Interviewer: The target is Migration and invasion enhancer 1, from Thripinae.

Target sequence: MEGVPPELNIHVQYCTPCGGKRAFDRMAAAIQENVPTAKVTGEEDYRSGAFEVTINGKNVHSRLQTFMYPDVNDTVQAVKSISLGGPIPNSLQRSIFDCILS

Starting binder sequence: NLYPLFKIGDYRMERVLKLMPFREKGRNYYVLVLEMKDEKSGGLMMEFGVFDLNYNFIALIDADTEEPFKTSDAQRELLRRILIEEIRKRQ

Predicted structure:
């Protein structure tokens, strides 16, 4: 017997001068397209280089610590897994440019 | 010090912010996190120099846009030498 999963909230704090809003918009669009029940929100972060992702309050990515954005495709798969009852991961996969790394 | 010799466009390398191992999809890389300075404006940017574990150059990436730079053989070789020196410093 499977219950109805709880609401899935993804929140991002991003540095706008760094281009973080564009990165957020791209990730949010990909999540919404693939997992329409997920709630994706964002807000500006004053810290230079910030792109800090939480899922249901759990910190899953820090660009301040890793220097990198999360990989959008792997993030969508993680969100999809969570929406189907999977655990929230300790960390998202870091992007190092999909077209350069196979 | 090799840093002032490395240039791309109007930017010159100021320093290495970090040398970090990176694992993605079962492969391992070295990533140099570079601070670059525009010689005209003084503006700063961050770039990633990406290498395999045999020190072969893979890419130079704008850290904000994630787009690759076009690089010359001379630029790639110089960056490889910088990588090797940074590895040696940390041993």
């Amino acid at each position: 017997m499977e219950g109805v999963p709880p609401e899935l909230n993804i929140h991002v704090q991003y540095c706008t001068p760094c281009g973080g809003k564009r990165a957020f918009d791209r990730m949010a669009a990909a999540i919404q397209e693939n997992v329409p029940t997920a709630k994706v929100t964002g807000e500006e972060d004053y810290r230079s280089g910030a792109f800090e992702v939480t899922i249901n309050g759990k910190n899953v990515h820090s660009r301040l610590q890793t220097f990198m954005y999360p990989d959008v495709n792997d993030t969508v798969q993680a969100v999809k897994s969570i929406s189907l009852g999977g655990p929230i991961p300790n960390s998202l996969q870091r992007s190092i440019f999909d077209c350069i790394l196979s | 010090n090799l840093y002032p010799l490395f240039k791309i466009g109007d930017y010159r390398m100021e320093r290495v912010l970090k040398l970090m191992p990176f694992r993605e999809k079962g492969r391992n890389y070295y990533v140099l996190v570079l601070e670059m300075k525009d010689e005209k404006s003084g503006g700063l940017m961050m770039e990633f120099g990406v290498f395999d574990l045999n020190y072969n150059f893979i890419a130079l990436i704008d850290a904000d846009t994630e787009e690759p730079f076009k690089t010359s053989d001379a630029q790639r070789e110089l960056l490889r030498r910088i990588l090797i020196e940074e590895i040696r410093k940390r041993q």

Designer: All structures and mutation effects here are computed predictions, not measurements.

Interviewer: The first trial puts glutamine in place of the binder's Lys18, on strand 2, which rests against the target's Phe67. What happens?

Designer: Predicted binding is improved, and this design becomes the template for further mutations. Gln18 also rests against Phe67, so the contacts don't explain the gain. A neutral side chain may be more comfortable beside that ring.

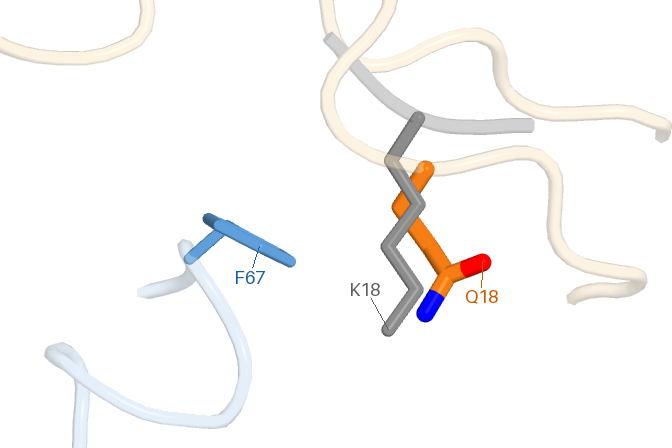
Glutamine (orange) in place of the binder's Lys18 (gray), with the target's Phe67 in blue. Each close-up shows one of several predicted models, with close polar atoms joined by dashes; the text goes by what most predictions agree on, which may be fewer bonds.

Interviewer: On strand 4, the binder's Phe48 touches the target's Phe67, Met68 and Ile96. What about valine in its place?

Designer: Predicted binding is sharply reduced, so Phe48 stays. The variant cannot be placed reliably on the target. Valine is hydrophobic too, but probably too short to bridge those nonpolar side chains.

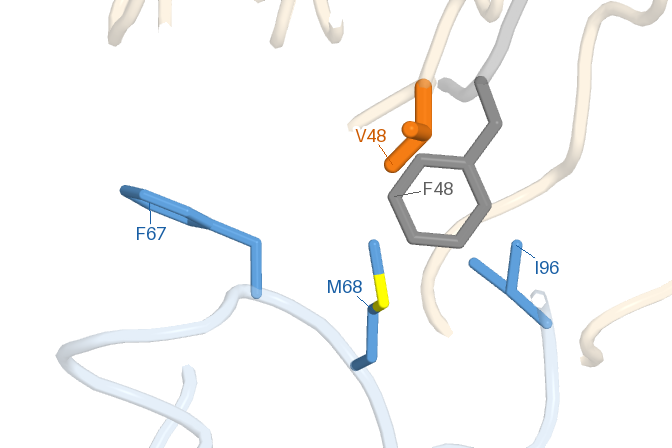
Valine in place of Phe48, with the target's Phe67, Met68 and Ile96.

Interviewer: And glutamine in place of the binder's Glu24, on strand 2, near the similarly charged Asp71 of the target?

Designer: That improves predicted binding, and Gln24 joins the template. It lies against the target's Ser95, Ile96 and Phe97, hydrogen bonding to Ser95 and to the backbone of the other two. Engaging this loop is the likely benefit, though the trial cannot separate that from the loss of charge.

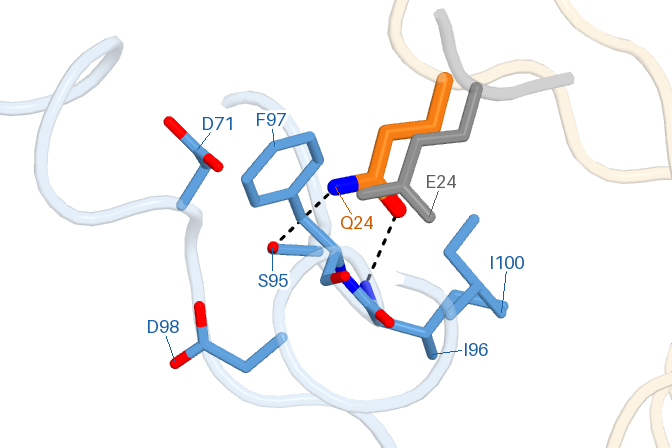
Glutamine in place of Glu24, with target residues including Asp71, Ser95, Ile96 and Phe97.

Interviewer: The binder's loop residue Glu66 touches the target's Tyr69 and sits near its Asp98. How does glutamine fare in its place?

Designer: Predicted binding is improved, so the template now carries Gln18, Gln24 and Gln66. On the target, Gln66 keeps the Tyr69 contact, adds Ile96 and Phe97, and hydrogen bonds to the backbone of Ser95. An amide can donate a hydrogen bond and escapes repulsion from Asp98, which may let it settle there.

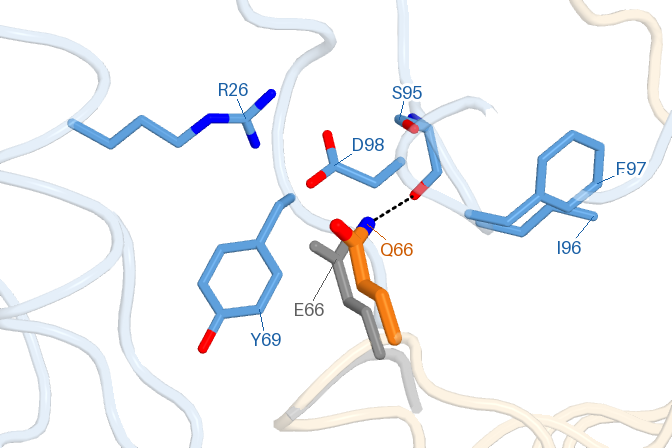
Glutamine in place of Glu66, with target residues including Tyr69, Ser95, Ile96, Phe97 and Asp98.

Interviewer: What comes of leucine in place of the binder's Ala59, on strand 5, which just grazes the target's Leu101?

Designer: It reduces predicted binding and is dropped. Leu59 reaches the target's Phe97, but the binder's Gln66 trades its contacts with the target's Tyr69 and Ile96 for a hydrogen bond to the Asp98 backbone. The extra bulk seems to disturb a better arrangement nearby.

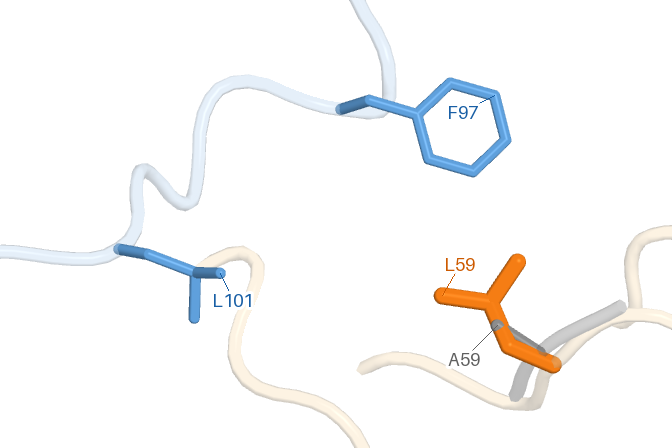
Leucine in place of Ala59, with the target's Phe97 and Leu101.

Interviewer: The binder's Arg23, on strand 2, has no consistent contact with the target. What does serine do in its place?

Designer: Predicted binding is essentially unchanged, and the template keeps arginine. Ser23 makes a backbone hydrogen bond to the target's Gln93, which apparently adds little.

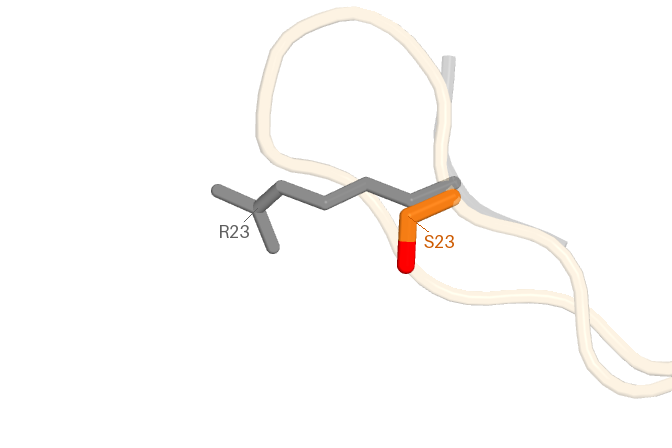
Serine in place of Arg23, with no target residue near enough to show.

Interviewer: On strand 3, the binder's Arg27 leans on the target's Ser102. Suppose glycine takes its place?

Designer: There is no real change in predicted binding, so Arg27 remains. Gly27 has no lasting target contact, suggesting that touching Ser102 is dispensable.

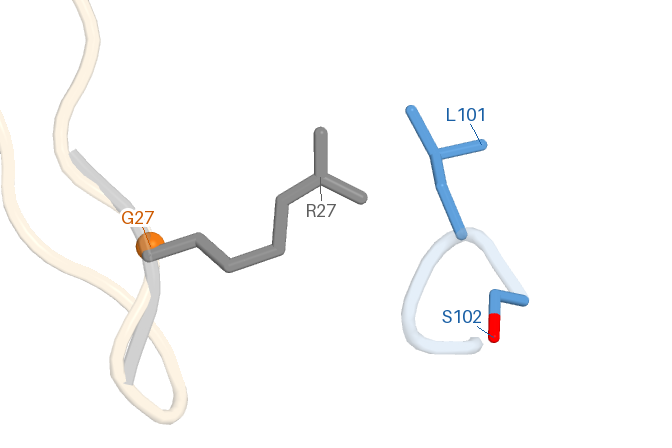
Glycine in place of Arg27, with the target's Leu101 and Ser102.

Interviewer: What about glutamate in place of the binder's Ala63, a loop residue whose backbone hydrogen bonds to the target's Arg63?

Designer: Predicted binding is greatly reduced, and alanine stays. No dependable bound arrangement emerges, so there are no contacts to explain it. Although glutamate can pair with arginine, this loop may lack room for it, or tolerate another negative charge poorly beside the binder's Asp64.

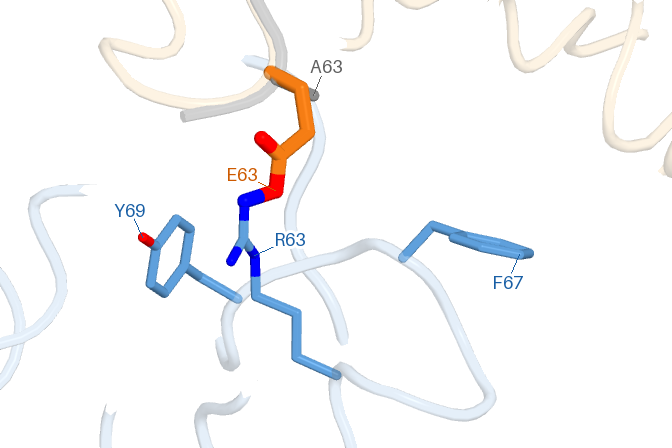
Glutamate in place of Ala63, with the target's Arg63, Phe67 and Tyr69.

Interviewer: The template's Gln24 hydrogen bonds to the target's Ser95 and the backbone of Ile96 and Phe97. How does valine do in its place?

Designer: With valine, predicted binding is reduced, so Gln24 is retained. Val24 makes no stable contact with the target. It presumably lacks both the reach and the polar tip to hold that loop.

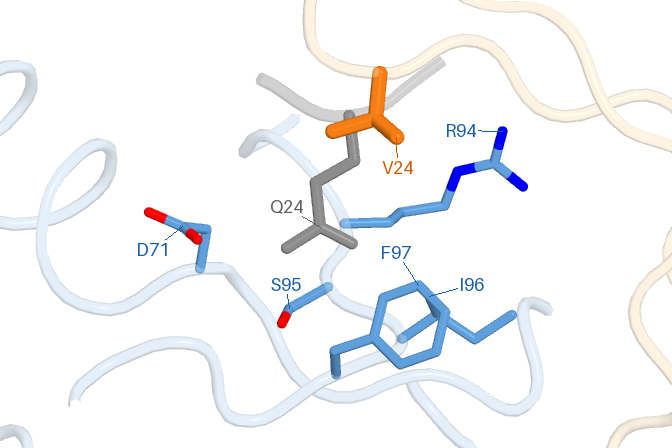
Valine in place of Gln24, with the target's Asp71 and Arg94 through Phe97.

Interviewer: And lysine in place of the binder's Arg27, which touches the target's Ser102?

Designer: Predicted binding stays about level, and the template is unaltered. Lysine preserves the positive charge but loses the contact, at no evident cost.

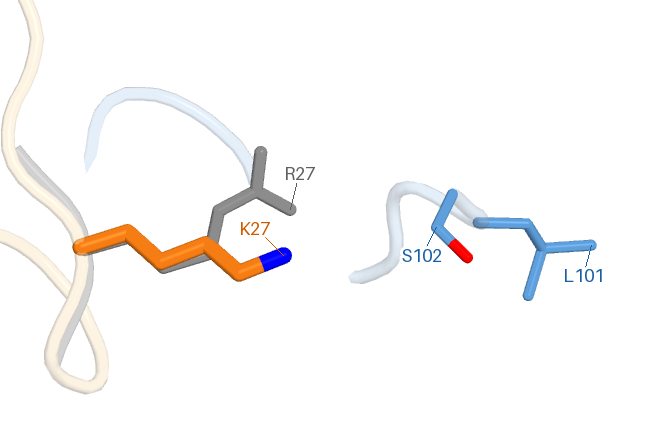
Lysine in place of Arg27, with the target's Leu101 and Ser102.

Interviewer: Glutamate in place of the binder's Gln24 restores the starting residue where glutamine holds the target's Ser95 to Phe97 stretch. What follows?

Designer: Predicted binding is about unchanged, and Gln24 stays. Glu24 again sits near the target's Asp71, but now hydrogen bonds to Ser95 and the Ile96 backbone. Charge repulsion alone therefore seems a poor explanation for the earlier gain. The template has since acquired Gln66, which may help position the loop so that either long polar residue can engage it.

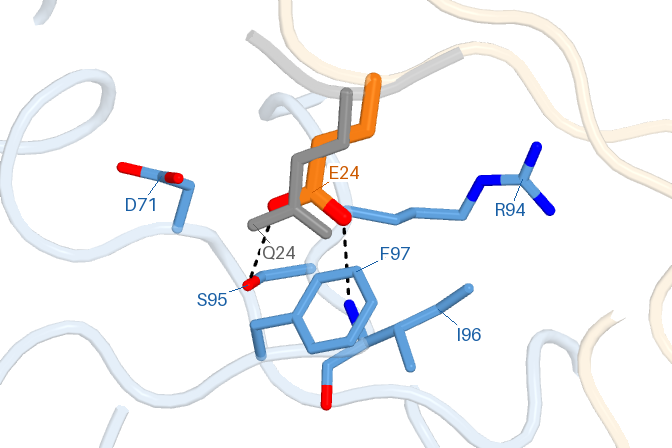
Glutamate in place of Gln24, with the target's Asp71 and Arg94 through Phe97.

Interviewer: The binder's Val33, on strand 3, sits against the target's Phe67. What does methionine bring in its place?

Designer: It leaves predicted binding much the same and is not adopted. Met33 reaches the target's Met68 as well as Phe67, but the binder's Leu17, Gln18 and Phe48 all lose touch with Phe67. The gain and losses plausibly cancel.

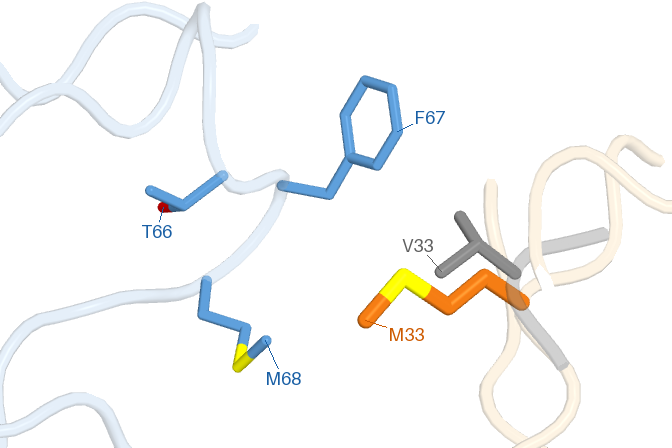
Methionine in place of Val33, with the target's Thr66, Phe67 and Met68.

Interviewer: How about tyrosine in place of the binder's Arg27, against the target's Ser102?

Designer: Predicted binding is effectively unchanged, so arginine stays. The tyrosine ring finds no regular partner on the target, which probably explains why it adds nothing.

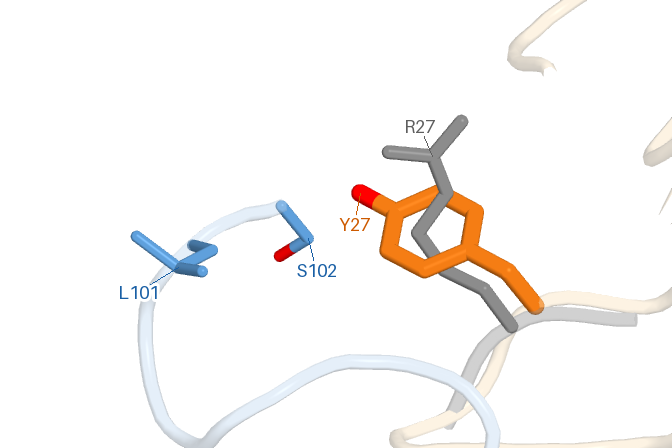
Tyrosine in place of Arg27, with the target's Leu101 and Ser102.

Interviewer: And phenylalanine in place of that same Arg27, with its contact to the target's Ser102?

Designer: Predicted binding holds steady, as does the template. Phe27 forms no persistent contact either. With tiny, charged and aromatic residues faring alike, this position looks peripheral.

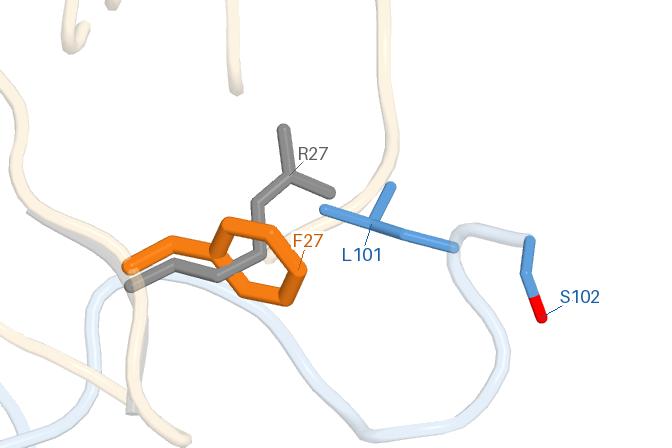
Phenylalanine in place of Arg27, with the target's Leu101 and Ser102.

Interviewer: On strand 5, the binder's Ile58 only brushes the target's Leu101. What happens with methionine in its place?

Designer: No appreciable change in predicted binding results, and Ile58 is kept. Met58 doesn't settle against the target, and the original contact was probably too slight to matter.

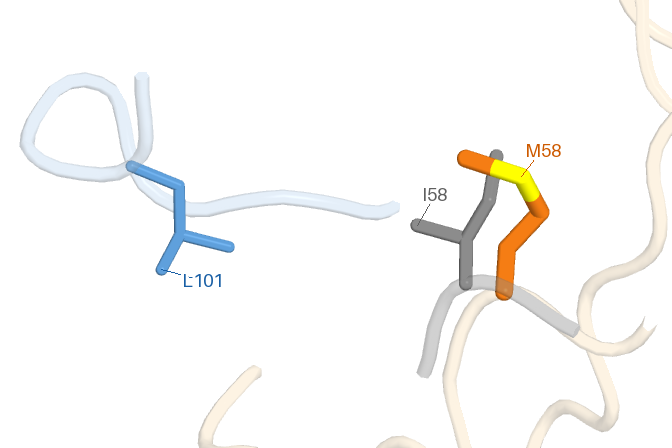
Methionine in place of Ile58, with the target's Leu101.

Interviewer: What about glutamate in place of the binder's Phe48, amid the target's Phe67, Met68 and Ile96?

Designer: The mutation reduces predicted binding severely, so phenylalanine remains. Of those partners, Glu48 keeps only Ile96. The binder's Val31 picks up the target's Met68 and Ile96, while its Gln24 and Gln66 stop nestling against the target's Ser95 and Ile96, respectively. Burying a charge is costly, and since valine also does badly, the site probably needs both size and hydrophobicity.

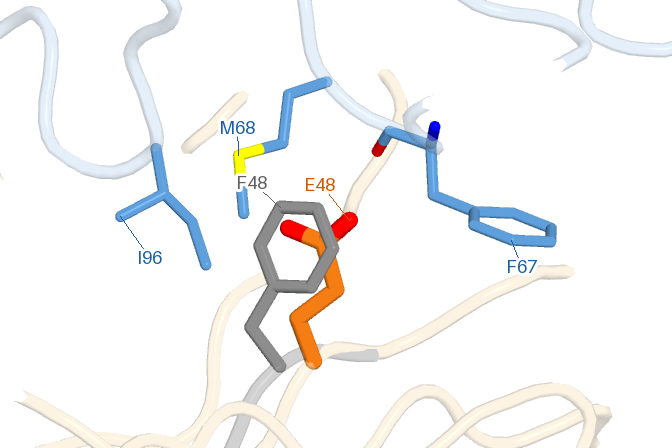
Glutamate in place of Phe48, with the target's Phe67, Met68 and Ile96.

Interviewer: The binder's Phe22, on strand 2, lies against the target's Met68, Arg94 and Ile96. How does tyrosine fare in its place?

Designer: Predicted binding is roughly unchanged, and Phe22 stays. Tyr22 keeps those contacts and hydrogen bonds to the backbone of the target's Arg94, while the binder's Pro21 gains a backbone hydrogen bond to the same residue. Meanwhile the binder's Gln24 bonds to the target's Asp71 but lets go of Ser95 and the Ile96 backbone. This looks like an even exchange.

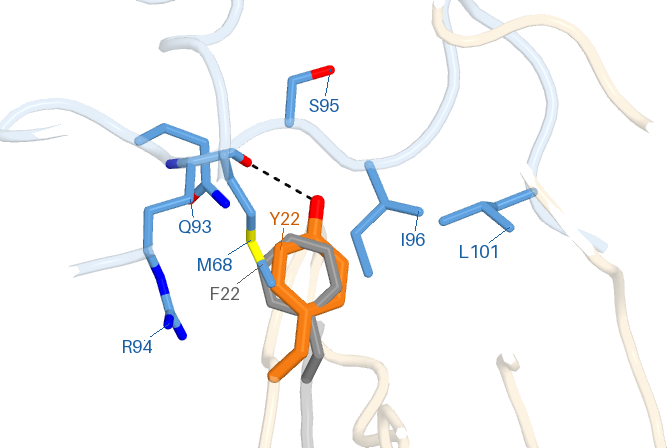
Tyrosine in place of Phe22, with target residues including Met68, Arg94, Ser95 and Ile96.

Interviewer: Which design comes out best overall?

Designer: The template with glutamine in place of each of Lys18, Glu24 and Glu66. Its predicted binding is greatly improved over the start, and its interface is modelled with confidence.

Final binder sequence: NLYPLFKIGDYRMERVLQLMPFRQKGRNYYVLVLEMKDEKSGGLMMEFGVFDLNYNFIALIDADTQEPFKTSDAQRELLRRILIEEIRKRQ

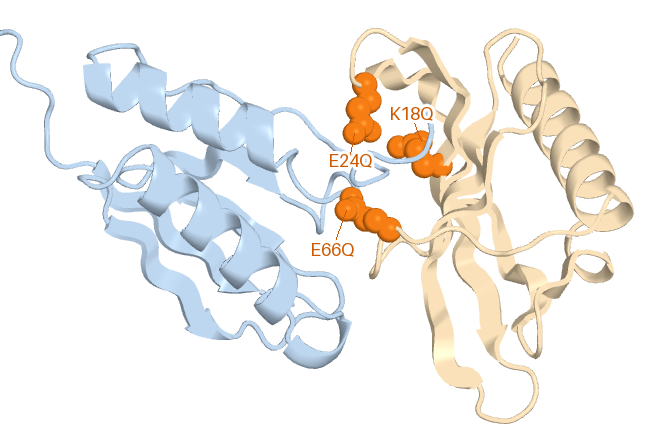
The whole final complex, with the target pale blue, the binder pale orange and the mutated side chains Gln18, Gln24 and Gln66 as orange spheres.

Interviewer: So what does this target want from a binder?

Designer: The predictions favor a hydrophobic sheet face against the target's Phe67, Met68 and Ile96. A large nonpolar residue at binder position 48 appears central, and either phenylalanine or tyrosine serves at 22. The binder's Leu17, Met20, Val33, Met46 and Val50 complete that face, and Tyr29 meets the target's Phe97, though of these only Val33 is tested.

Around that core, they favor glutamine over lysine at binder position 18, glutamine over glutamate at 66, and a long polar side chain at 24, with the latter two positions hydrogen bonding to the target's Ser95 to Phe97 stretch. They also favor keeping the small Ala63. The binder's Asp64 and Lys25 form modelled salt bridges with the target's Arg63 and Asp71, respectively, but their worth is untested.

The substitutions tried at binder positions 23, 27 and 58 make little difference. The predictions argue against valine or glutamate at 48, glutamate at 63, valine at 24, and leucine at 59, where a new contact comes at the expense of existing ones.